# Mutating a minibinder against a bacterial core-binding domain

The target is a bacterial core-binding (CB) domain-containing protein.

Target sequence: MSPLRQKMIKTMELRNLARETQRGYLSAVKGLAQHYHQSPDSLTKDEIENYLLYLKNEKGNTTGSCGAVAAGLRFFYTHVVDQPIPFDCQIRRIVGTLIVGDFVFSRH

Starting binder: SEYEEPSDGELSMERILIGMARDALGLSEREVEVLRRAGLTPRVRNAIVAFAVIHAGAESTPEEYAEMAEQRRIILAYIRAQ

All structures and binding effects described here are model predictions, not experimental findings.

## Round 1: Ile16 to Val

The binder's Ile16, in helix 1, rests against the target's Gly24. If it is shortened to Val, the binder is predicted to bind about as strongly. Valine still reaches Gly24, so the extra carbon seems dispensable. The starting binder remains the best design so far.

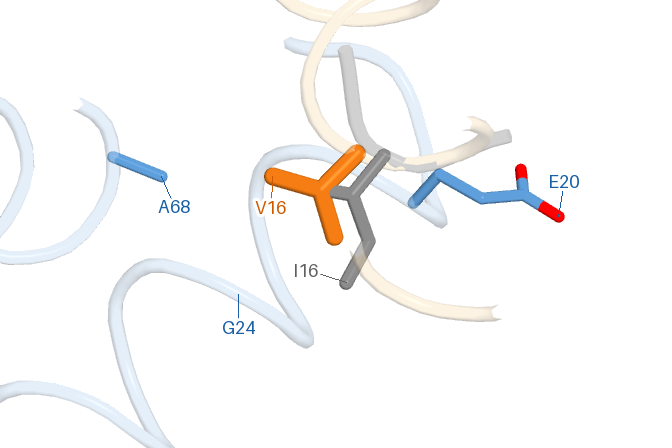
Ile16 to Val, with the old side chain in gray, the new one in orange and the target's Glu20, Gly24 and Ala68 in blue. Dashes in these pictures mark polar contacts in a single prediction; only those that persist from model to model count as bonds in the text.

## Round 2: Glu67 to Asp

Glu67, in binder helix 4, only grazes the target's Val104. The Asp variant roughly keeps its predicted affinity. Aspartate forms a salt bridge with the target's Arg92, which may add little because the binder's Glu64 already pairs with that arginine. Glu67 stays.

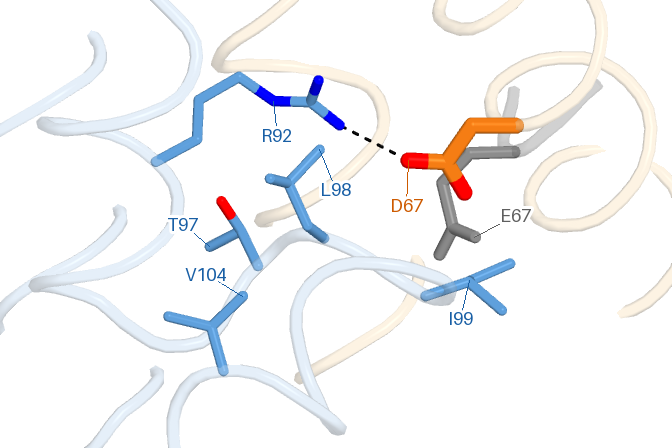
Glu67 to Asp, near the target's Arg92, Ile99 and Val104.

## Round 3: Asn46 to Tyr

Asn46, in binder helix 3, lightly touches the target's Thr63, Ile99 and Val100. Should Tyr be adopted, the target is expected to be held far more weakly. The ring packs against Ile99 and Val100, but farther along the helix the binder's Ala56 loses the target's Ala71. The added bulk may keep the helix from seating properly, and Asn46 is retained.

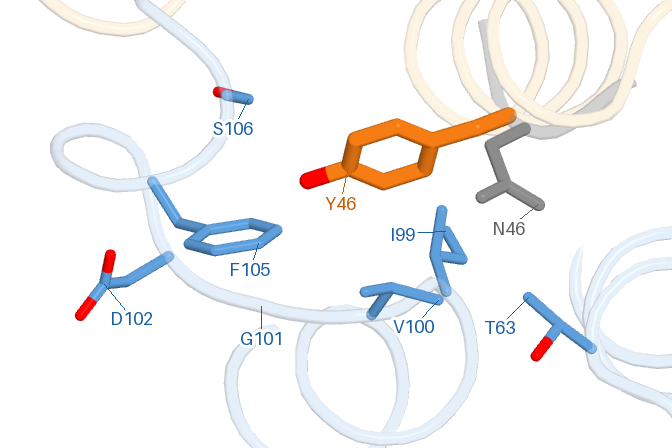
Asn46 to Tyr, near the target's Thr63, Ile99 and Val100.

## Round 4: Arg36 to Leu

Arg36, in binder helix 2, makes marginal contact with the target's Glu20. With Leu here, the binder is predicted to bind less strongly. Leucine finds no lasting contact, and the likely cost is the loss of a positive charge near the acidic Glu20. The mutation is dropped.

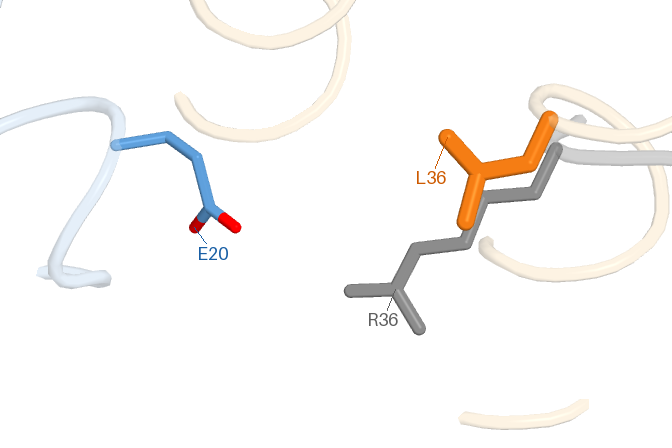
Arg36 to Leu, with the target's Glu20.

## Round 5: Tyr3 to Phe

Tyr3, in the binder's N-terminal loop, has no persistent contact with the target. The Phe variant gains predicted affinity. Its ring lies against the target's Leu4, Arg5, Met8, Leu26, Val29, Lys30, Pro40 and Phe76. Losing the hydroxyl plausibly makes the ring easier to bury in this largely nonpolar patch. This becomes the best design so far.

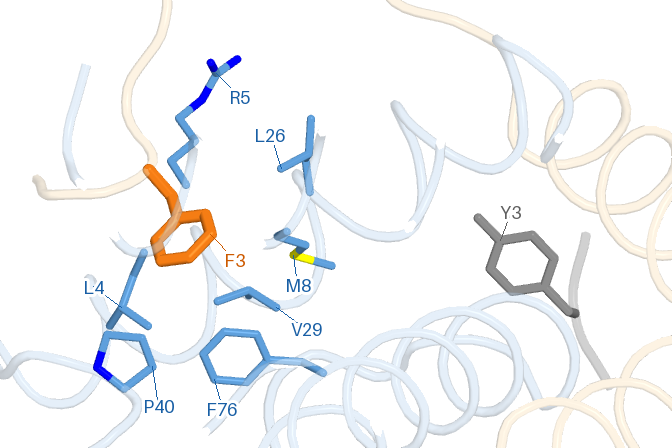
Tyr3 to Phe, with the old binder laid onto the new pose, near the target's Leu4, Met8, Leu26, Val29 and Phe76.

## Round 6: Asp8 to Glu

Asp8, in the same binder loop, forms a salt bridge with the target's Arg23. Should it become Glu, the modelled hold on the target weakens. The charge is unchanged, yet the bridge disappears and nothing replaces it, suggesting that side-chain length matters here. Asp8 is kept.

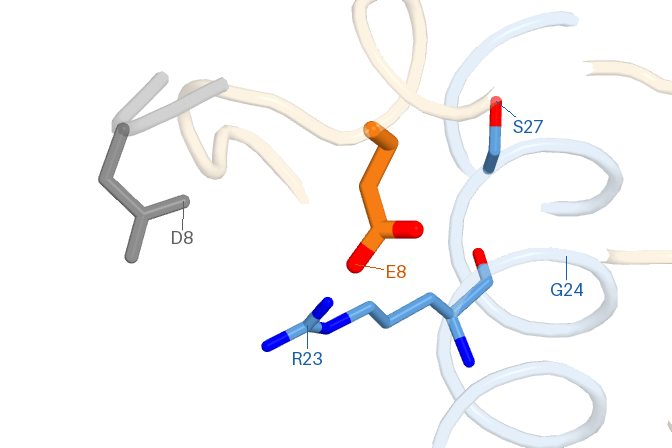
Asp8 to Glu, with the old binder laid onto the new pose, near the target's Arg23, Gly24 and Ser27.

## Round 7: Gly19 to Tyr

Gly19, in binder helix 1, hydrogen-bonds through its backbone to the target's Thr21. If it is replaced by Tyr, the binder is predicted to bind more strongly. The bond survives, and the ring adds packing against the target's Ala18 and Glu20. The binder's Arg15 also takes over from Arg36 in a salt bridge to Glu20. Tyrosine probably covers surface that glycine leaves bare, and it may steady the helix too. It joins Phe3 in the best design so far.

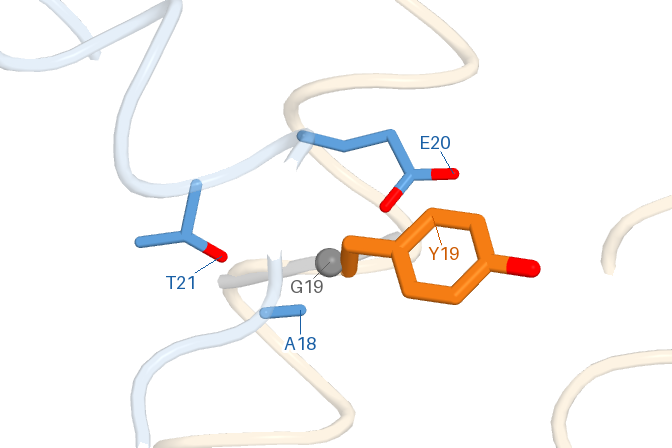
Gly19 to Tyr, beside the target's Ala18, Glu20 and Thr21.

## Round 8: Arg22 to Leu

Arg22, in binder helix 1, just brushes the target's Asn16 and Ala18. The Leu variant loses much of its predicted affinity and has no reliable binding pose. Such light contacts do not explain so large a loss, though in the starting complex Arg22 hydrogen-bonds to the backbone of Asn16, which a leucine side chain cannot do. Arg22 stays.

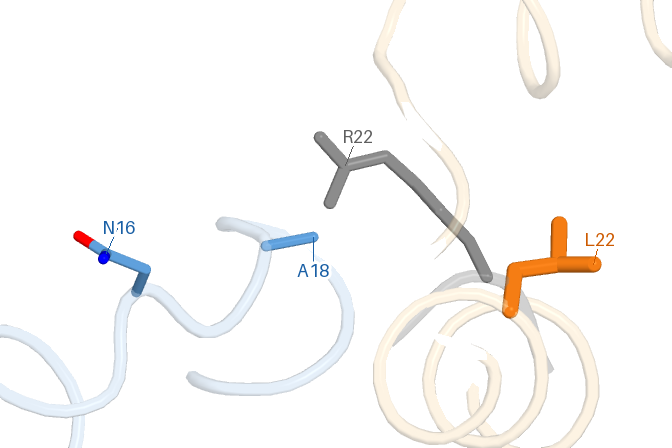
Arg22 to Leu, beside the target's Asn16 and Ala18.

## Round 9: Glu5 to Ser

The binder's loop residue Glu5 lies against the target's Arg5 and forms a salt bridge with it. Should Ser be adopted, the target is expected to be held about as tightly. Serine makes no stable contact, while the binder's Arg45 gains packing on the target's Gly64. Either the bridge is worth little or the new contact offsets it. The mutation is not carried forward.

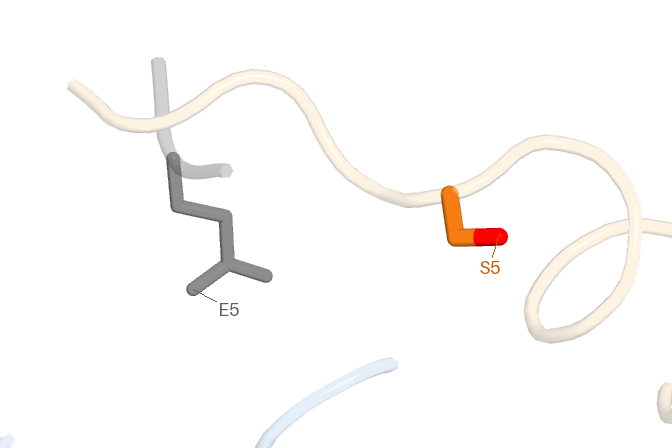
Glu5 to Ser, with the old binder laid onto the new pose and no target residue close enough to draw.

## Round 10: Leu11 to Glu

Leu11, in the binder loop before helix 1, leans on the target's Glu20 and Arg23. With Glu in its place, predicted binding is about the same. Glutamate keeps neither contact, which suggests that packing against these charged side chains contributes little. Leu11 remains.

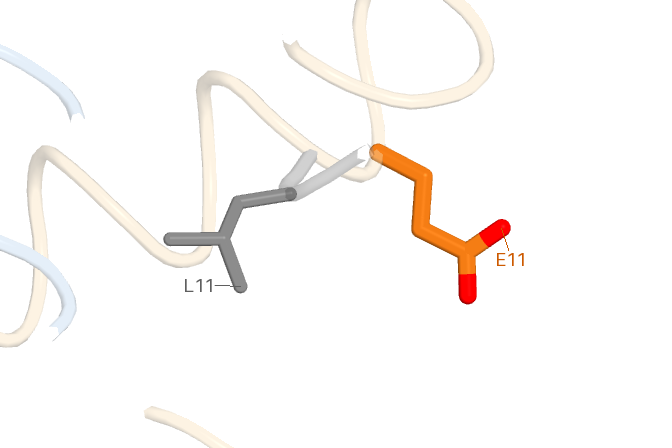
Leu11 to Glu, with the old binder laid onto the new pose and no target residue within drawing range.

## Round 11: Asp23 to Leu and Ala58 to His

Asp23, in binder helix 1, packs against the target's Leu17 and Ala18 and hydrogen-bonds to Thr21 and the Ala18 backbone. The binder's Ala58, in a loop, skims the target's Thr78 and His79. The double variant suffers a large loss of predicted affinity, and it cannot be placed on the target with confidence. Leucine cannot make the aspartate's side-chain hydrogen bonds, a plausible cause, but His58 may also contribute. Both mutations are dropped.

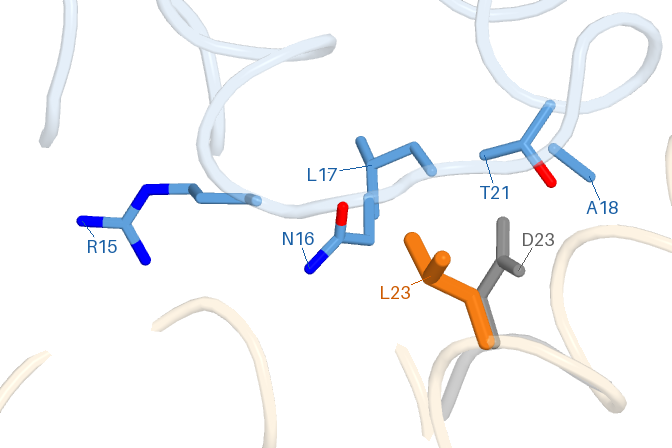
Asp23 to Leu, with the variant laid onto the earlier design's pose, near the target's Leu17, Ala18 and Thr21.

## Round 12: Glu2 to Asn and Val53 to Gln

The binder's loop residue Glu2 makes a backbone hydrogen bond to the target's Ser2. Val53, in binder helix 3, sits on the target's Ala70 and Ala71, with a backbone hydrogen bond to Arg74. Should both mutations be adopted, the predicted hold is weaker.

Asn2 only grazes the target's Ser2 and Arg5. Gln53 preserves valine's contacts and adds a hydrogen bond to the target's Thr97. A polar amide may suit the alanine surface poorly, but the lost bond at binder position 2 could also be responsible. Neither is kept.

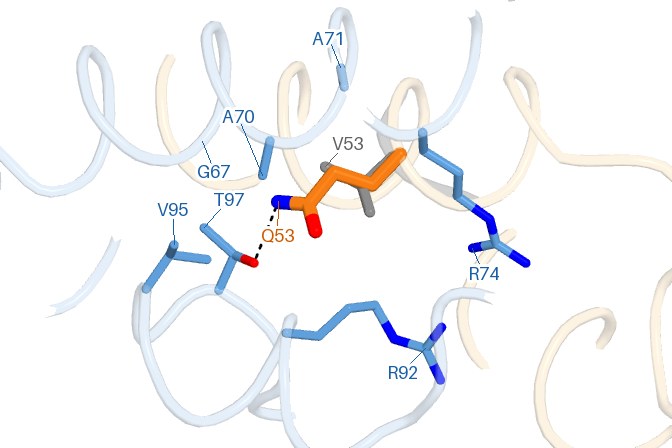
Val53 to Gln, near the target's Ala70, Ala71, Arg74 and Thr97.

## Round 13: Tyr19 to Arg and Asn46 to Tyr

The binder's Tyr19 covers the target's Ala18 and Glu20 and bonds through its backbone to Thr21, while the binder's Asn46 lightly touches the target's Thr63 and Gly64. With Arg19 and Tyr46, the binder is predicted to bind far less strongly, and its pose is uncertain. Tyr46 alone is very costly in round 3 and may be enough to explain this, so the effect of Arg19 is unknown. Both are discarded.

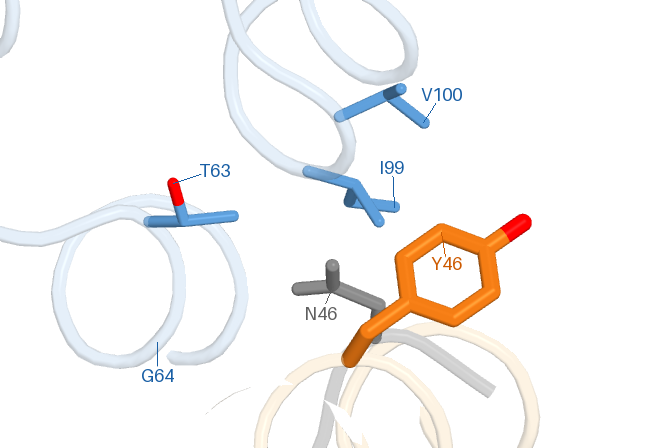
Asn46 to Tyr, near the target's Thr63, Gly64, Ile99 and Val100.

## Round 14: Val53 to Lys

The binder's Val53 packs against the target's Ala70 and Ala71, and its backbone bonds to Arg74. The Lys variant loses predicted affinity sharply, leaving no dependable pose. Lysine would bring a positive charge onto a nonpolar patch close to the target's Arg74 and Arg92, so both burial and repulsion probably count against it. Val53 stays.

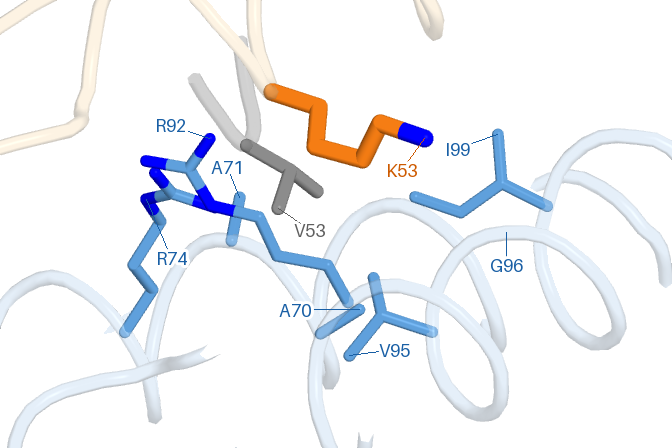
Val53 to Lys, near the target's Ala70, Ala71, Arg74 and Arg92.

## Round 15: Leu17 to Ile and Val53 to Ile

Leu17, in binder helix 1, has only glancing contact with the target's Gly64 and Ala68, while the binder's Val53 sits on Ala70 and Ala71 and bonds to Arg74. Should both become Ile, the target is expected to be held more tightly.

Ile17 settles against Gly64, as does the binder's Arg45. Ile53 keeps valine's contacts and extends to the target's Gly67 and Arg92. Closer nonpolar packing over small target residues is the likely benefit, though neither mutation can be credited alone. Both join Phe3 and Tyr19 in the best design so far.

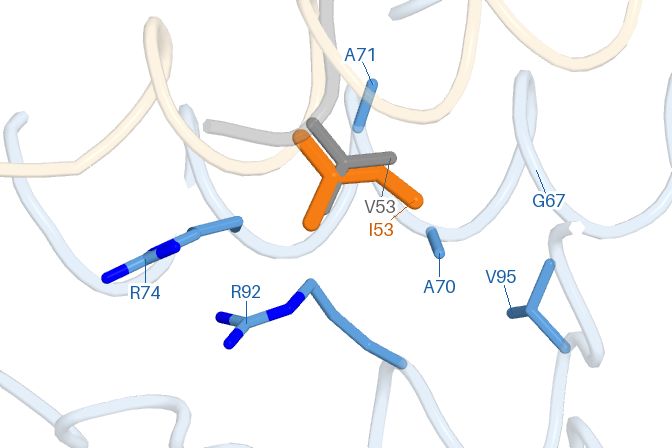
Val53 to Ile, near the target's Gly67, Ala70, Ala71, Arg74 and Arg92.

## Round 16: Asp23 to Met and Ala50 to Leu

The binder's Asp23 lies against the target's Leu17 and Ala18, hydrogen-bonding to Thr21 and the Ala18 backbone. Ala50, in binder helix 3, contacts the target's Thr97. With Met23 and Leu50, predicted binding is far weaker and no convincing pose emerges. As in round 11, a nonpolar side chain removes the aspartate's hydrogen bonding, but Leu50 could also crowd Thr97. Neither is adopted.

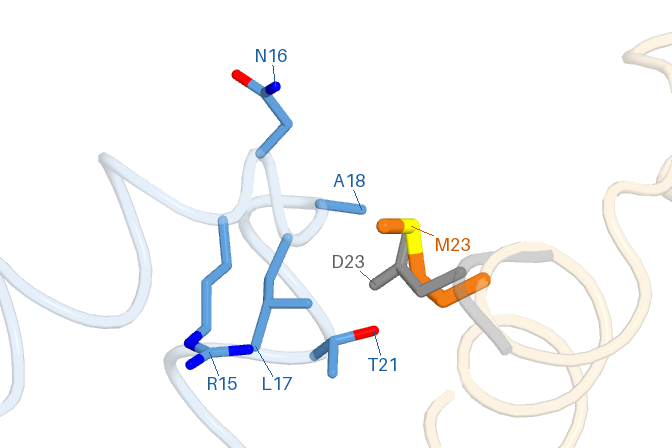
Asp23 to Met, near the target's Leu17, Ala18 and Thr21.

## Round 17: Ile17 to Gln and Glu67 to Leu

The binder's Ile17 rests on the target's Gly64, and the binder's Glu67 now forms a salt bridge with the target's Arg92. The Gln17 and Leu67 variant roughly keeps its predicted affinity.

Gln17 hydrogen-bonds to the Gly64 backbone, and Leu67 packs against the target's Ile99. The pose shifts: the binder's Glu2 gains contacts with the target's Ser2 and Ser39, while the binder's Arg45 and Val49 leave Gly64 and its Asn46 leaves Thr63. Gains and losses appear to cancel, and the pair is not kept.

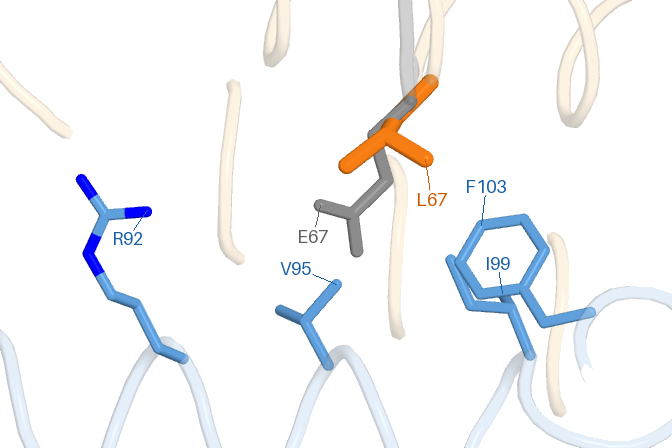
Glu67 to Leu, near the target's Arg92, Val95, Ile99 and Phe103.

## The resulting design

The best design overall comes from round 15 and carries Tyr3 to Phe, Leu17 to Ile, Gly19 to Tyr and Val53 to Ile. It is predicted to bind far more strongly than the starting binder, with a confidently modelled interface.

Final binder: SEFEEPSDGELSMERIIIYMARDALGLSEREVEVLRRAGLTPRVRNAIVAFAIIHAGAESTPEEYAEMAEQRRIILAYIRAQ

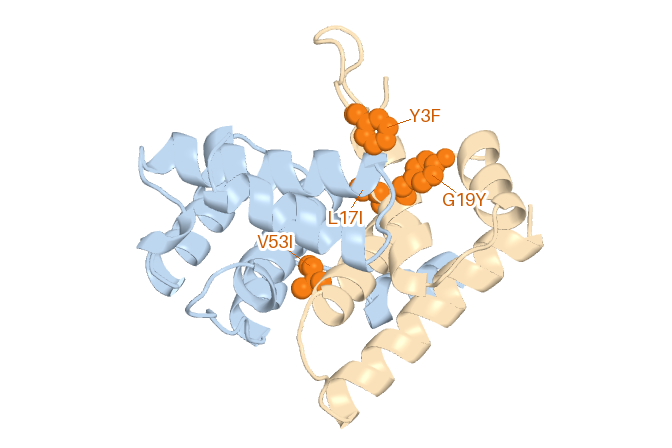
The whole final complex, with the target in pale blue, the binder in pale orange and the side chains that differ from the start as orange spheres.

## What this target wants from a binder

The predictions favor an interface carried mainly by binder helices 1 and 3. Helix 1 covers the target's Leu17 to Thr21 stretch, with a tyrosine ring at binder position 19, backbone hydrogen bonds from Tyr19 and Met20 to Thr21, and Arg15 opposite the target's Glu20. Leucine in place of the binder's Arg22 or Arg36 lowers predicted affinity. The binder's Asp23 appears to supply important hydrogen bonds, although it is only ever replaced alongside another mutation.

Over the target's glycine- and alanine-rich surface from Gly64 to Ala71, the predictions favor moderately sized nonpolar side chains, such as the binder's Ile17, Val49 and Ile53. Position 17 may also accept glutamine. Lysine at binder position 53 and tyrosine at 46 are best avoided, and glutamine at 53 is suspect. The binder's Glu64 and Glu67 pair with the target's Arg92, though position 67 seems tolerant.

In the binder's N-terminal loop, the predictions prefer Phe to Tyr at position 3 and Asp to Glu at 8, while positions 5 and 11 accept the changes tried. This loop's contacts vary between models, and the Phe3 packing of round 5 is not seen in the final interface, so its placement deserves less trust than that of the helices.